# Mutating an antibody against a sigma-70 factor

A tryptophan on a helix, a large aromatic surface among polar neighbours, marked the site studied here. The target was a sigma-70 family RNA polymerase sigma factor from Bacillaceae, possibly a single domain of it, and the binder was an antibody Fv.

Target sequence: MEDKKYNSHITFEEIVKQNERRIYYQLHKLNIRDPHQEFYQEGLVAMWNAYETYQPDKGPMATYFNYTIRNRLIDLIRKKGRNRNG

Starting design: VH: QVQLQQSGPGLVKPSQTLSLTCGISGDSVTTSHVTWNWLRQSPSRGLEWLGRTLYYVRWLNDYAVSMKSRITINPDTSRNQFSLQLNSVTPEDTAVYYCARVRRGGLEGGGGLDLVWGRGTLVTVSS VL: QSVLTQPPSASGTPGQRVTISCSGSSSNIGSNFVNWYQQVPGKPPKLLIYYNNYRASGVSDRFSGSKSGTSASLAISGLQSEDEADYYCEAWDSSLSERVFGGGTKLTVL

Predicted starting complex, target first:
Amino acid sequence: MEDKKYNSHITFEEIVKQNERRIYYQLHKLNIRDPHQEFYQEGLVAMWNAYETYQPDKGPMATYFNYTIRNRLIDLIRKKGRNRNG
Amino acid sequence: QVQLQQSGPGLVKPSQTLSLTCGISGDSVTTSHVTWNWLRQSPSRGLEWLGRTLYYVRWLNDYAVSMKSRITINPDTSRNQFSLQLNSVTPEDTAVYYCARVRRGGLEGGGGLDLVWGRGTLVTVSS
Amino acid sequence: QSVLTQPPSASGTPGQRVTISCSGSSSNIGSNFVNWYQQVPGKPPKLLIYYNNYRASGVSDRFSGSKSGTSASLAISGLQSEDEADYYCEAWDSSLSERVFGGGTKLTVL
Repeated sequence: MEDKKYNSHITFEEIVKQNERRIYYQLHKLNIRDPHQEFYQEGLVAMWNAYETYQPDKGPMATYFNYTIRNRLIDLIRKKGRNRNG
Repeated sequence: QVQLQQSGPGLVKPSQTLSLTCGISGDSVTTSHVTWNWLRQSPSRGLEWLGRTLYYVRWLNDYAVSMKSRITINPDTSRNQFSLQLNSVTPEDTAVYYCARVRRGGLEGGGGLDLVWGRGTLVTVSS
Repeated sequence: QSVLTQPPSASGTPGQRVTISCSGSSSNIGSNFVNWYQQVPGKPPKLLIYYNNYRASGVSDRFSGSKSGTSASLAISGLQSEDEADYYCEAWDSSLSERVFGGGTKLTVL
């Protein structure tokens, strides 16, 4: 995956185009079965949160987005384990 | 110009569900780059962000961790509004509730940040 | 109690410069943007400063924001009677995964 030059006017739509694959990568890496796209939707929320909180001192944008997506997906795994049928 | 109109009951009994609606004029609840937020304010806890809904390809919800077990925010595209449901209320949920539209144009200050607030609704949770 | 700490009150006379502090931690102010809000009694909050130091549309250049380490500051120069209001700081908290607010500062213009 290639880091993009920082552009403070980039829109969320452009962010999704460039980074949506990170959600699928994390789903695969975490061995998540996602037939109803619940995890994918949380991945989009994570990208929105990363978009709102990113600044250059967080390091490369790609790394920050991967971190933010992964953490949110792990949190959802933990929530569903506690709720049994949630 | 965007305006938000809040409605809902001002008195709710303990253990019941608090329900509020926020009507939107001058914008669409499906507008891109916009999130539709609920917050509340009380003397004891101050301002609290409760959560938001936003439309990107589909509806996405983002709730405060402390509220996730009790909160639902629902959009209604046919009426151009969004609602708050907070289950199992206690007197600690007494507050002025606000809806808010947040529009983001880019990273940092790249396209600006614009907020529009509703007027607020006092909700008292009491027997 | 609020996650971000503000003095409960501040005061000044017309024409003076006043600062309002906001103290947090590495999980909020230390690594994330700070916003500032003004609230006149009986009205909803109004955005003053976003992303640490940008002024919202229509906000006088008498208002400025800054941060250093885990603390942020709102400065109001040329204090005027209409500046009398409550002021709140706000930031994303990465540990809590939510936005957190200061307890507010009541500014009195003497």

All structures, and all verdicts on binding, were computed rather than measured. Numbering runs sequentially along each chain shown. Binder residues are labelled heavy or light, and all others, such as that tryptophan, Trp48, belong to the target. Each mutant was built on and compared with the baseline, the best design so far.

## Mutant 1

Heavy histidine 33 to aspartate and light phenylalanine 33 to tyrosine were evaluated together, and the result was a tighter predicted binder. The histidine had rested on Thr11 and hydrogen-bonded to Glu13, whereas the aspartate only grazed the target. Both light-chain rings lay against Gln55. Heavy Arg104 gained a salt bridge with Glu52, but the contacts offered no clear explanation. Both mutations were carried forward.

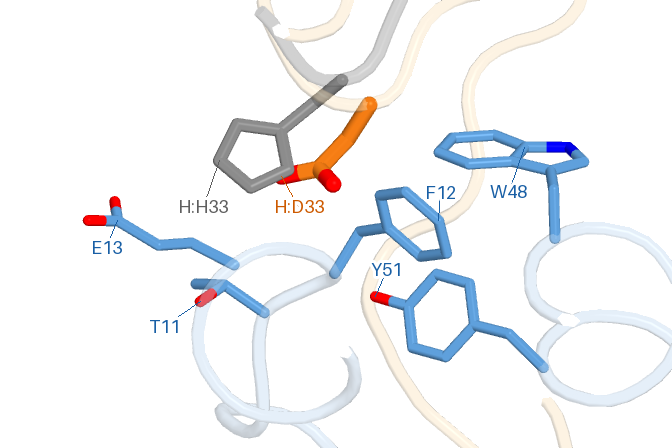
Heavy histidine 33 (gray) to aspartate (orange), with target Thr11, Phe12 and Glu13 in blue. Each close-up shows one of several predicted models, with close polar atoms joined by dashes; the text counts only contacts that most of the models share.

## Mutant 2

With heavy arginine 104 to lysine and light asparagine 32 to glutamine, the mutant was predicted to bind more strongly than the baseline. The lysine gave up the Glu52 salt bridge but lay along Trp48, Tyr51 and Glu52, while the glutamine lost a hydrogen bond to Lys58. Lysine's flexible methylene chain may have suited the aromatic rings, though neither mutation was tested alone. Both joined the baseline.

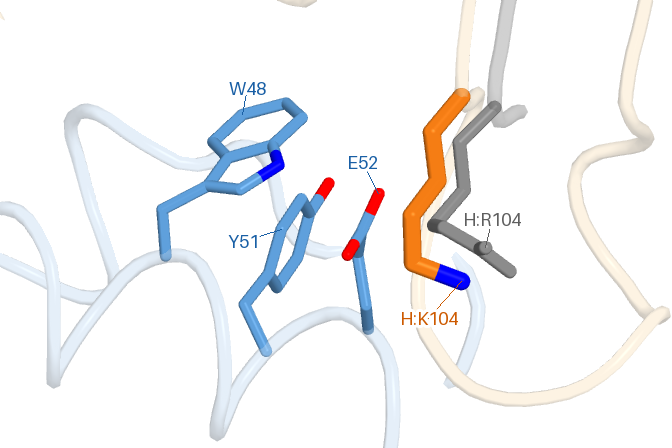
Heavy arginine 104 to lysine, beside target Trp48, Tyr51 and Glu52.

## Mutant 3

The takeaway for heavy leucine 54 to tyrosine and heavy glycine 106 to tyrosine was that predicted binding deteriorated sharply. The leucine had touched Trp48, and the glycine backbone had hydrogen-bonded to Tyr51. The mutant could not be placed reliably on the target, so crowding by the new rings was only a guess. The baseline stood.

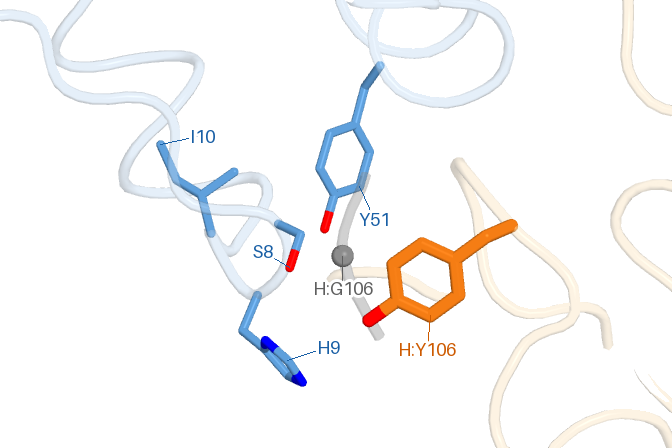
Heavy glycine 106 to tyrosine, overlaid on the earlier pose near target Ser8, His9, Ile10 and Tyr51.

## Mutant 4

When heavy glycine 111 to lysine and light tyrosine 33 to asparagine were introduced, predicted affinity fell steeply. The lysine settled against His9, which the glycine had only brushed. The asparagine hydrogen-bonded to Gln55, replacing the tyrosine's bond to the Tyr54 backbone. The third heavy-chain binding loop, CDR-H3, lost contacts with Tyr6, Tyr51 and Tyr54, which may have outweighed the gains. Neither mutation was kept.

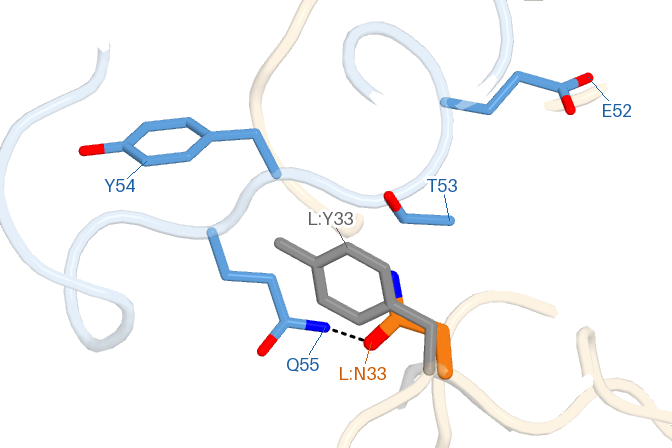
Light tyrosine 33 to asparagine, beside target Tyr54 and Gln55.

## Mutant 5

The modelled affinity for light tyrosine 33 to threonine with light tryptophan 92 to histidine came out behind the baseline. The smaller residues still met Gln55 and Thr53, respectively, but the hydrogen bond to Tyr54 disappeared. Threonine's hydroxyl sits close to its own backbone and probably lacked the reach. The pair was dropped.

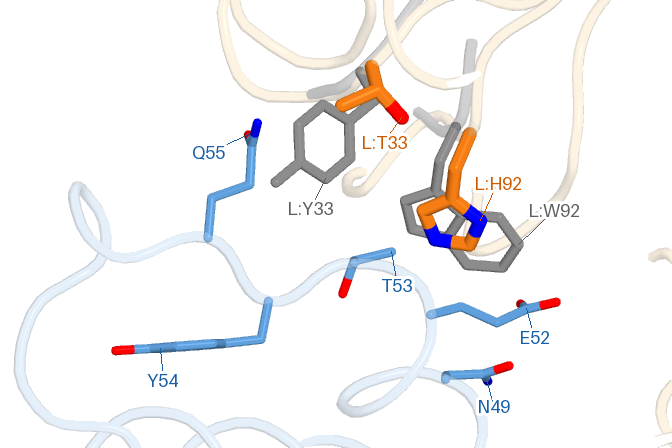
Light tyrosine 33 to threonine and light tryptophan 92 to histidine, with target Thr53, Tyr54 and Gln55.

## Mutant 6

As a result of heavy valine 34 to tryptophan and heavy glutamate 108 to valine, much predicted affinity was lost. The glutamate had hydrogen-bonded to Tyr6 and leaned on Pro56; its replacement merely skimmed Glu52. The tryptophan found no lasting partner, the binder shifted, and heavy Lys104 left Tyr51 and Glu52. The damage thus seemed to spread beyond the mutated positions, and the baseline remained.

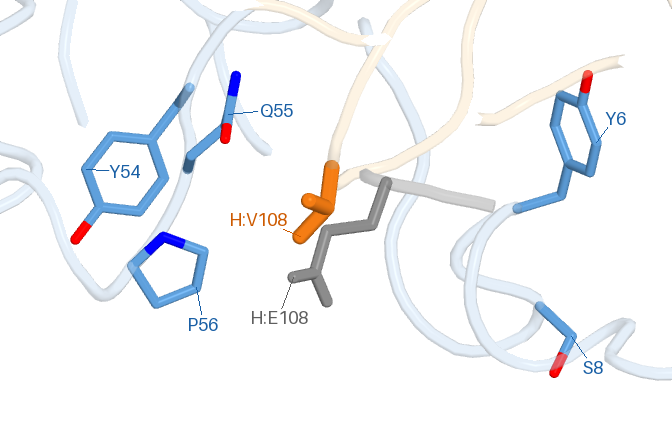
Heavy glutamate 108 to valine, with target Tyr6 and Pro56.

## Mutant 7

Light serine 31 to arginine and light tyrosine 33 to threonine gave a looser predicted binder. The serine backbone had hydrogen-bonded to Gln55 and Lys58, and the arginine kept only the Lys58 bond. The threonine again missed Tyr54. A positive charge near Lys58 may have been unwelcome, but its effect could not be separated from the threonine's. Both were discarded.

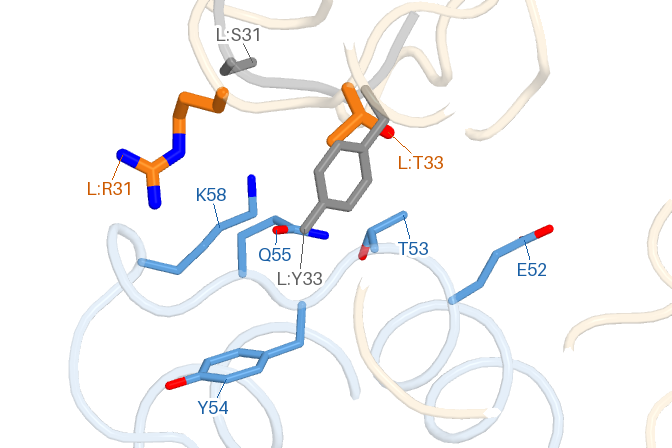
Light serine 31 to arginine and light tyrosine 33 to threonine, near target Tyr54, Gln55 and Lys58.

## Mutant 8

The mutant carrying heavy tyrosine 56 to histidine and light tyrosine 51 to serine was expected to bind less strongly. Heavy Tyr56, in CDR-H2, had covered Phe12, Glu13 and Val16, and the histidine no longer reached Glu13. The serine lost only a faint contact with Glu52. A smaller, more polar ring plausibly suited the largely hydrophobic Phe12 patch less well. The baseline was unchanged.

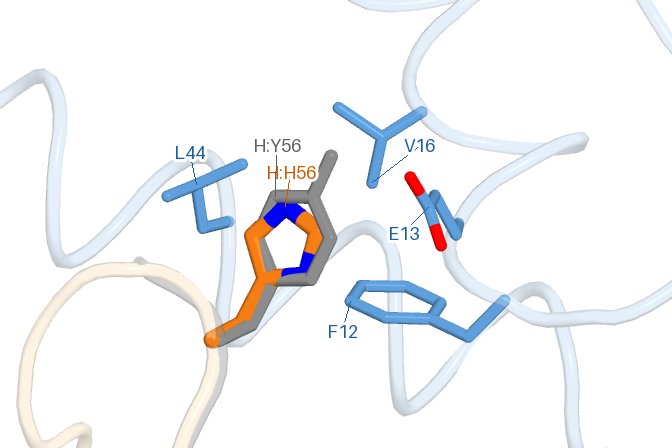
Heavy tyrosine 56 to histidine, with target Phe12, Glu13 and Val16.

## Mutant 9

For heavy leucine 60 to aspartate with light tyrosine 33 to asparagine, computed binding deteriorated greatly. The leucine had sat against Leu44, and the tyrosine against Gln55. No trustworthy arrangement of the mutant complex emerged, so contacts could not explain the result, although a carboxylate is generally a poor partner for leucine. Neither mutation was retained.

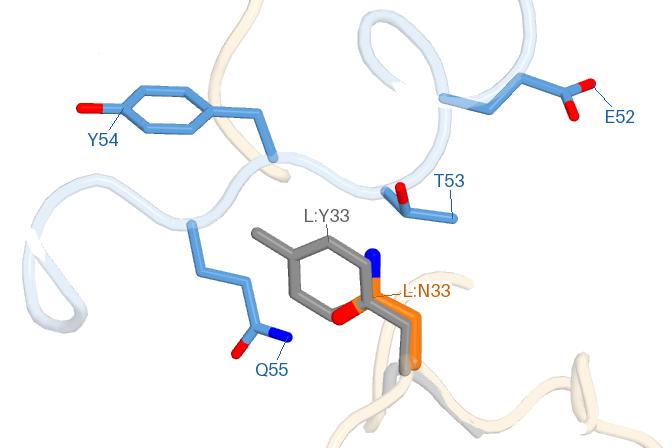
Light tyrosine 33 to asparagine, superimposed on the earlier pose beside target Tyr54 and Gln55.

## Mutant 10

When heavy leucine 60 to serine and light serine 31 to glycine went into the binder, predicted affinity fell a long way. The glycine preserved the backbone hydrogen bonds to Gln55 and Lys58. Heavy Ser60 lost Leu44 and scarcely reached Val45, though heavy Tyr56 picked up Leu44. Lost hydrophobic packing was a likely cause, with glycine's flexibility another possibility. The baseline stayed.

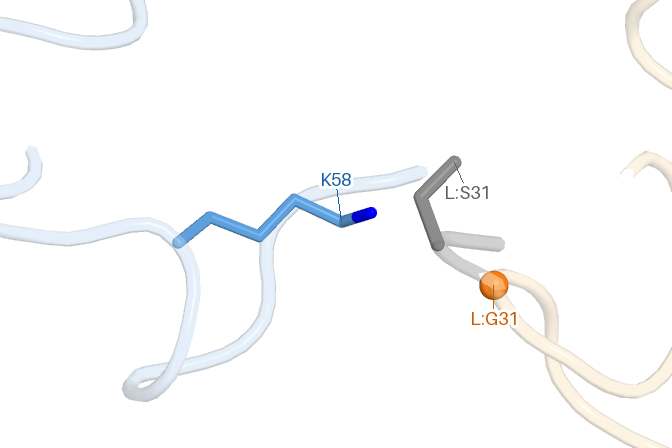
Light serine 31 to glycine, near target Lys58.

## Mutant 11

Set against the baseline, heavy lysine 104 to arginine with light tyrosine 33 to phenylalanine came out far behind in computed affinity. Both restored starting residues. The arginine kept Tyr51 and Glu52 but lost Trp48, and phenylalanine, lacking a hydroxyl, lost the bond to Tyr54. CDR-H3 also shed backbone bonds to Ser8 and Tyr51. Lysine and tyrosine therefore stayed, their separate contributions unresolved.

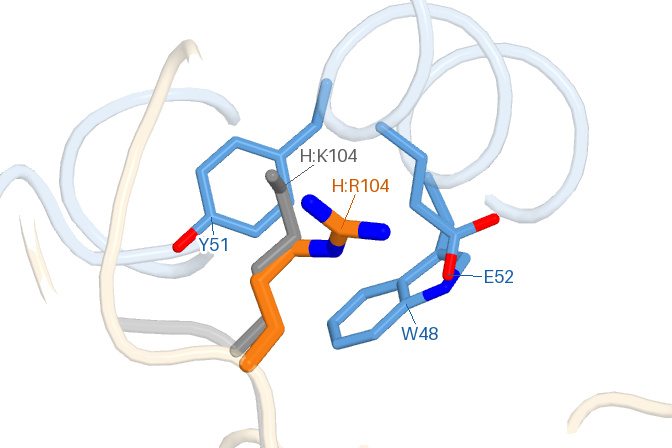
Heavy lysine 104 to arginine, with target Trp48, Tyr51 and Glu52.

## Mutant 12

Through heavy glutamate 108 to tryptophan and light tyrosine 33 to threonine, predicted affinity was lost. The tryptophan spread over Tyr54, Gln55 and Pro56 but gave up the glutamate's hydrogen bond to Tyr6, and the threonine lacked the Tyr54 bond. The added aromatic surface apparently did not repay the missing polar contacts. The pair was set aside.

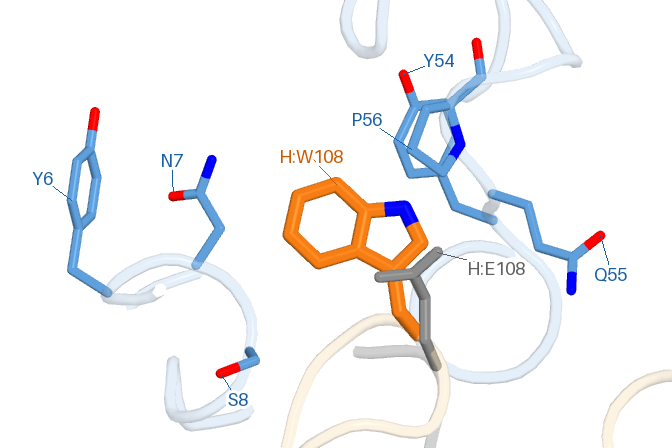
Heavy glutamate 108 to tryptophan, among target Tyr6, Tyr54, Gln55 and Pro56.

## Mutant 13

Heavy arginine 58 to histidine and heavy glycine 106 to threonine produced a looser binder in the model. The long arginine had hydrogen-bonded to Gln37 and lain along Tyr40 and Gln41; the histidine held none of them. The threonine touched His9 but lost the glycine's bond to Tyr51, and heavy Leu107 left Ile10, Tyr51 and Tyr54. A branched residue may have reshaped the loop. Neither was kept.

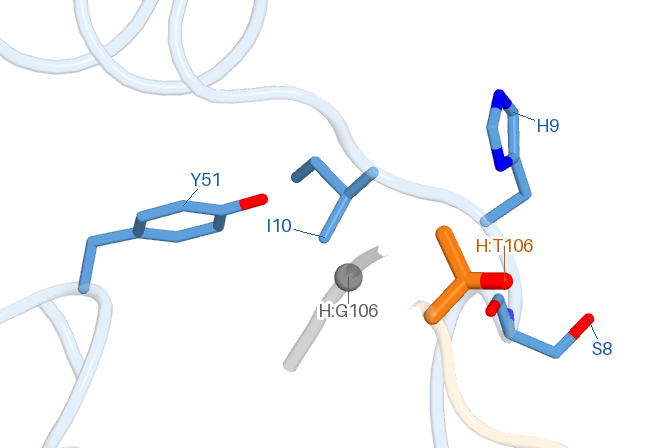
Heavy glycine 106 to threonine, near target His9, Ile10 and Tyr51.

## Mutant 14

With heavy lysine 104 to asparagine and light glycine 30 to leucine, the mutant was predicted to bind far less strongly. The lysine had spanned Trp48, Tyr51 and Glu52, while the glycine had hardly met Lys58. Asparagine may have been too short for that span, but the modelled complex was too uncertain to show it. The baseline stood.

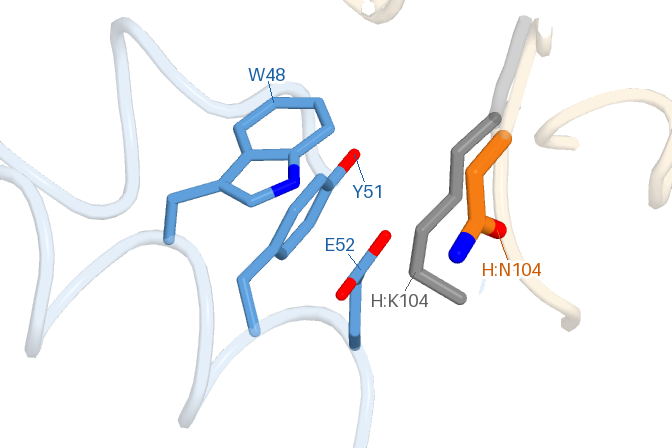
Heavy lysine 104 to asparagine, overlaid on the earlier pose with target Trp48, Tyr51 and Glu52.

## Mutant 15

The verdict on heavy tyrosine 56 to leucine and light arginine 99 to phenylalanine was that predicted binding deteriorated. Like histidine before it, leucine kept Phe12 and Val16 but missed Glu13. The uncharged phenylalanine could not replace the arginine's salt bridge with Glu52. Either loss could have mattered, and both mutations were dropped.

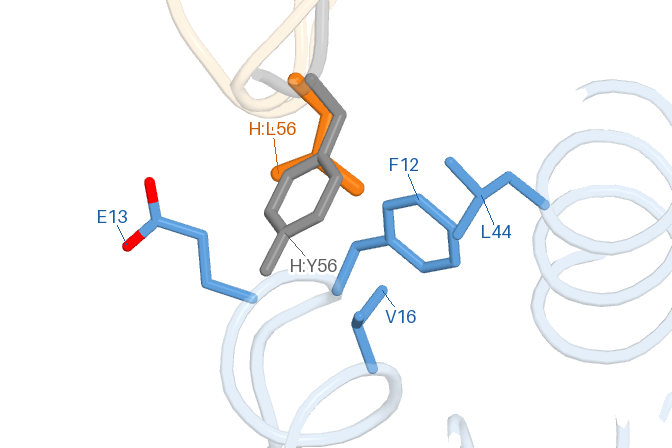
Heavy tyrosine 56 to leucine, beside target Phe12, Glu13 and Val16.

## Mutant 16

When heavy glycine 106 to aspartate and heavy leucine 107 to glutamate were introduced, modelled affinity fell. The leucine had nestled among Tyr6, Ile10, Tyr51 and Tyr54, its backbone bonded to that of Ser8. The glutamate made no stable contact, and the aspartate lost the glycine's bond to Tyr51. Carboxylates are costly to strip of water, which probably kept them from this hydrophobic cluster. The baseline remained.

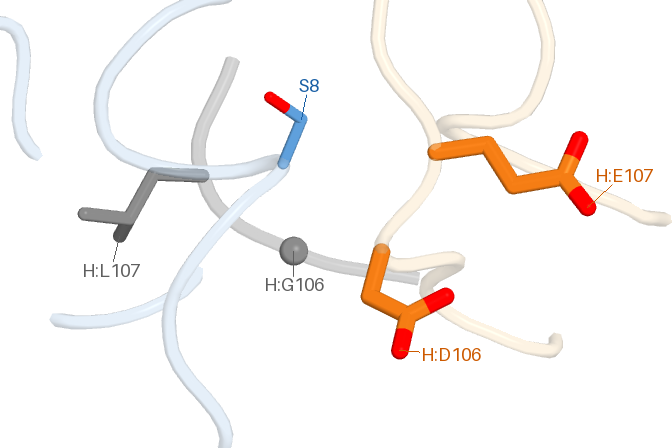
Heavy glycine 106 to aspartate and heavy leucine 107 to glutamate near target Ser8, with the old binder overlaid on the new pose.

## Mutant 17

The predicted affinity for heavy leucine 107 to proline with light tyrosine 33 to tryptophan came out behind. Proline lost both the hydrophobic cluster and the Ser8 backbone bond, perhaps because it restricts the backbone and has no amide hydrogen. The tryptophan still met Gln55 but made no bond to Tyr54. Neither was carried forward.

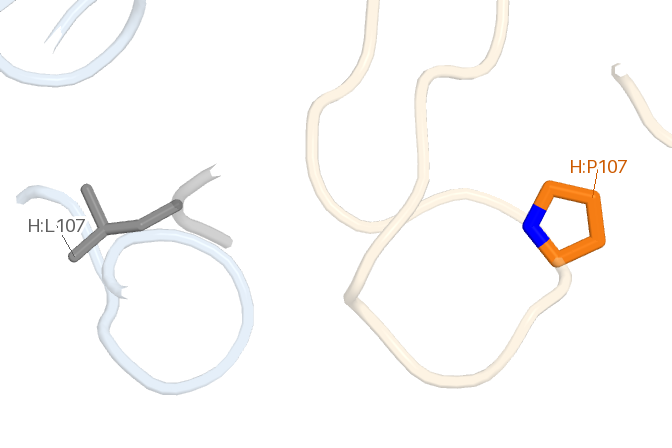
Heavy leucine 107 to proline, with the old binder superimposed on the new pose.

## Mutant 18

As a result of heavy leucine 54 to phenylalanine and heavy tryptophan 59 to phenylalanine, predicted affinity was gained. Heavy Phe54 kept the leucine's contact with Trp48 and added Val45, while heavy Phe59 gave up only a glancing touch on Gln41. Fuller nonpolar packing may have outweighed losses elsewhere, including heavy Arg58's bond to Gln37, though neither mutation was isolated. Both entered the baseline.

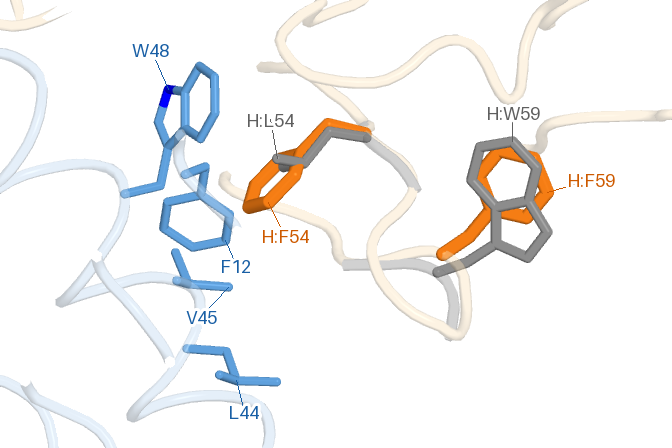
Heavy leucine 54 to phenylalanine and heavy tryptophan 59 to phenylalanine, with target Leu44, Val45 and Trp48.

## What the predictions favored

Mutant 18 was the best design overall, with a confidently modelled interface and far better predicted binding than the start. It carried heavy Asp33, Phe54, Phe59 and Lys104, with light Gln32 and Tyr33.

Final design: VH: QVQLQQSGPGLVKPSQTLSLTCGISGDSVTTSDVTWNWLRQSPSRGLEWLGRTFYYVRFLNDYAVSMKSRITINPDTSRNQFSLQLNSVTPEDTAVYYCARVRKGGLEGGGGLDLVWGRGTLVTVSS VL: QSVLTQPPSASGTPGQRVTISCSGSSSNIGSQYVNWYQQVPGKPPKLLIYYNNYRASGVSDRFSGSKSGTSASLAISGLQSEDEADYYCEAWDSSLSERVFGGGTKLTVL

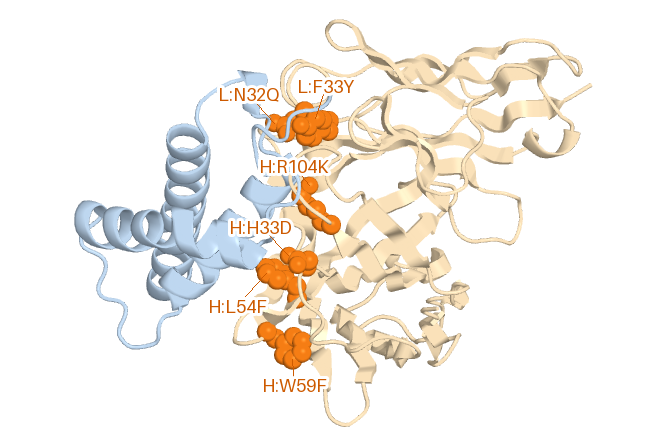
The final complex, with the target pale blue, the binder pale orange and side chains that differ from the start as orange spheres.

The predictions favored sizeable hydrophobic side chains on the target's nonpolar patches: heavy Phe54 on Val45 and Trp48, heavy Tyr56 across Phe12 and Val16, heavy Leu60 on Leu44, and heavy Leu107 among Ile10, Tyr51 and Tyr54. In CDR-H3 they also preferred glycine at heavy 106 and lysine at heavy 104, lying along Tyr51 and Glu52.

Around this core they favored matched polar partners. Heavy Arg52 and light Arg99 paired with Glu52, heavy Asp62 paired with Arg72, and heavy Asp33 bonded to the Phe12 backbone. Light Tyr33 and light Trp92 supplied aromatic surfaces for Gln55 and Thr53, although the tyrosine's bond to Tyr54 was absent from the final model.

The predictions disfavored acidic or small polar replacements for heavy Leu60, glutamate or proline at heavy 107, smaller residues at heavy 56, and replacing light Tyr33 or heavy Glu108. Because every mutant carried a pair of mutations, each of these single-position preferences remained an inference.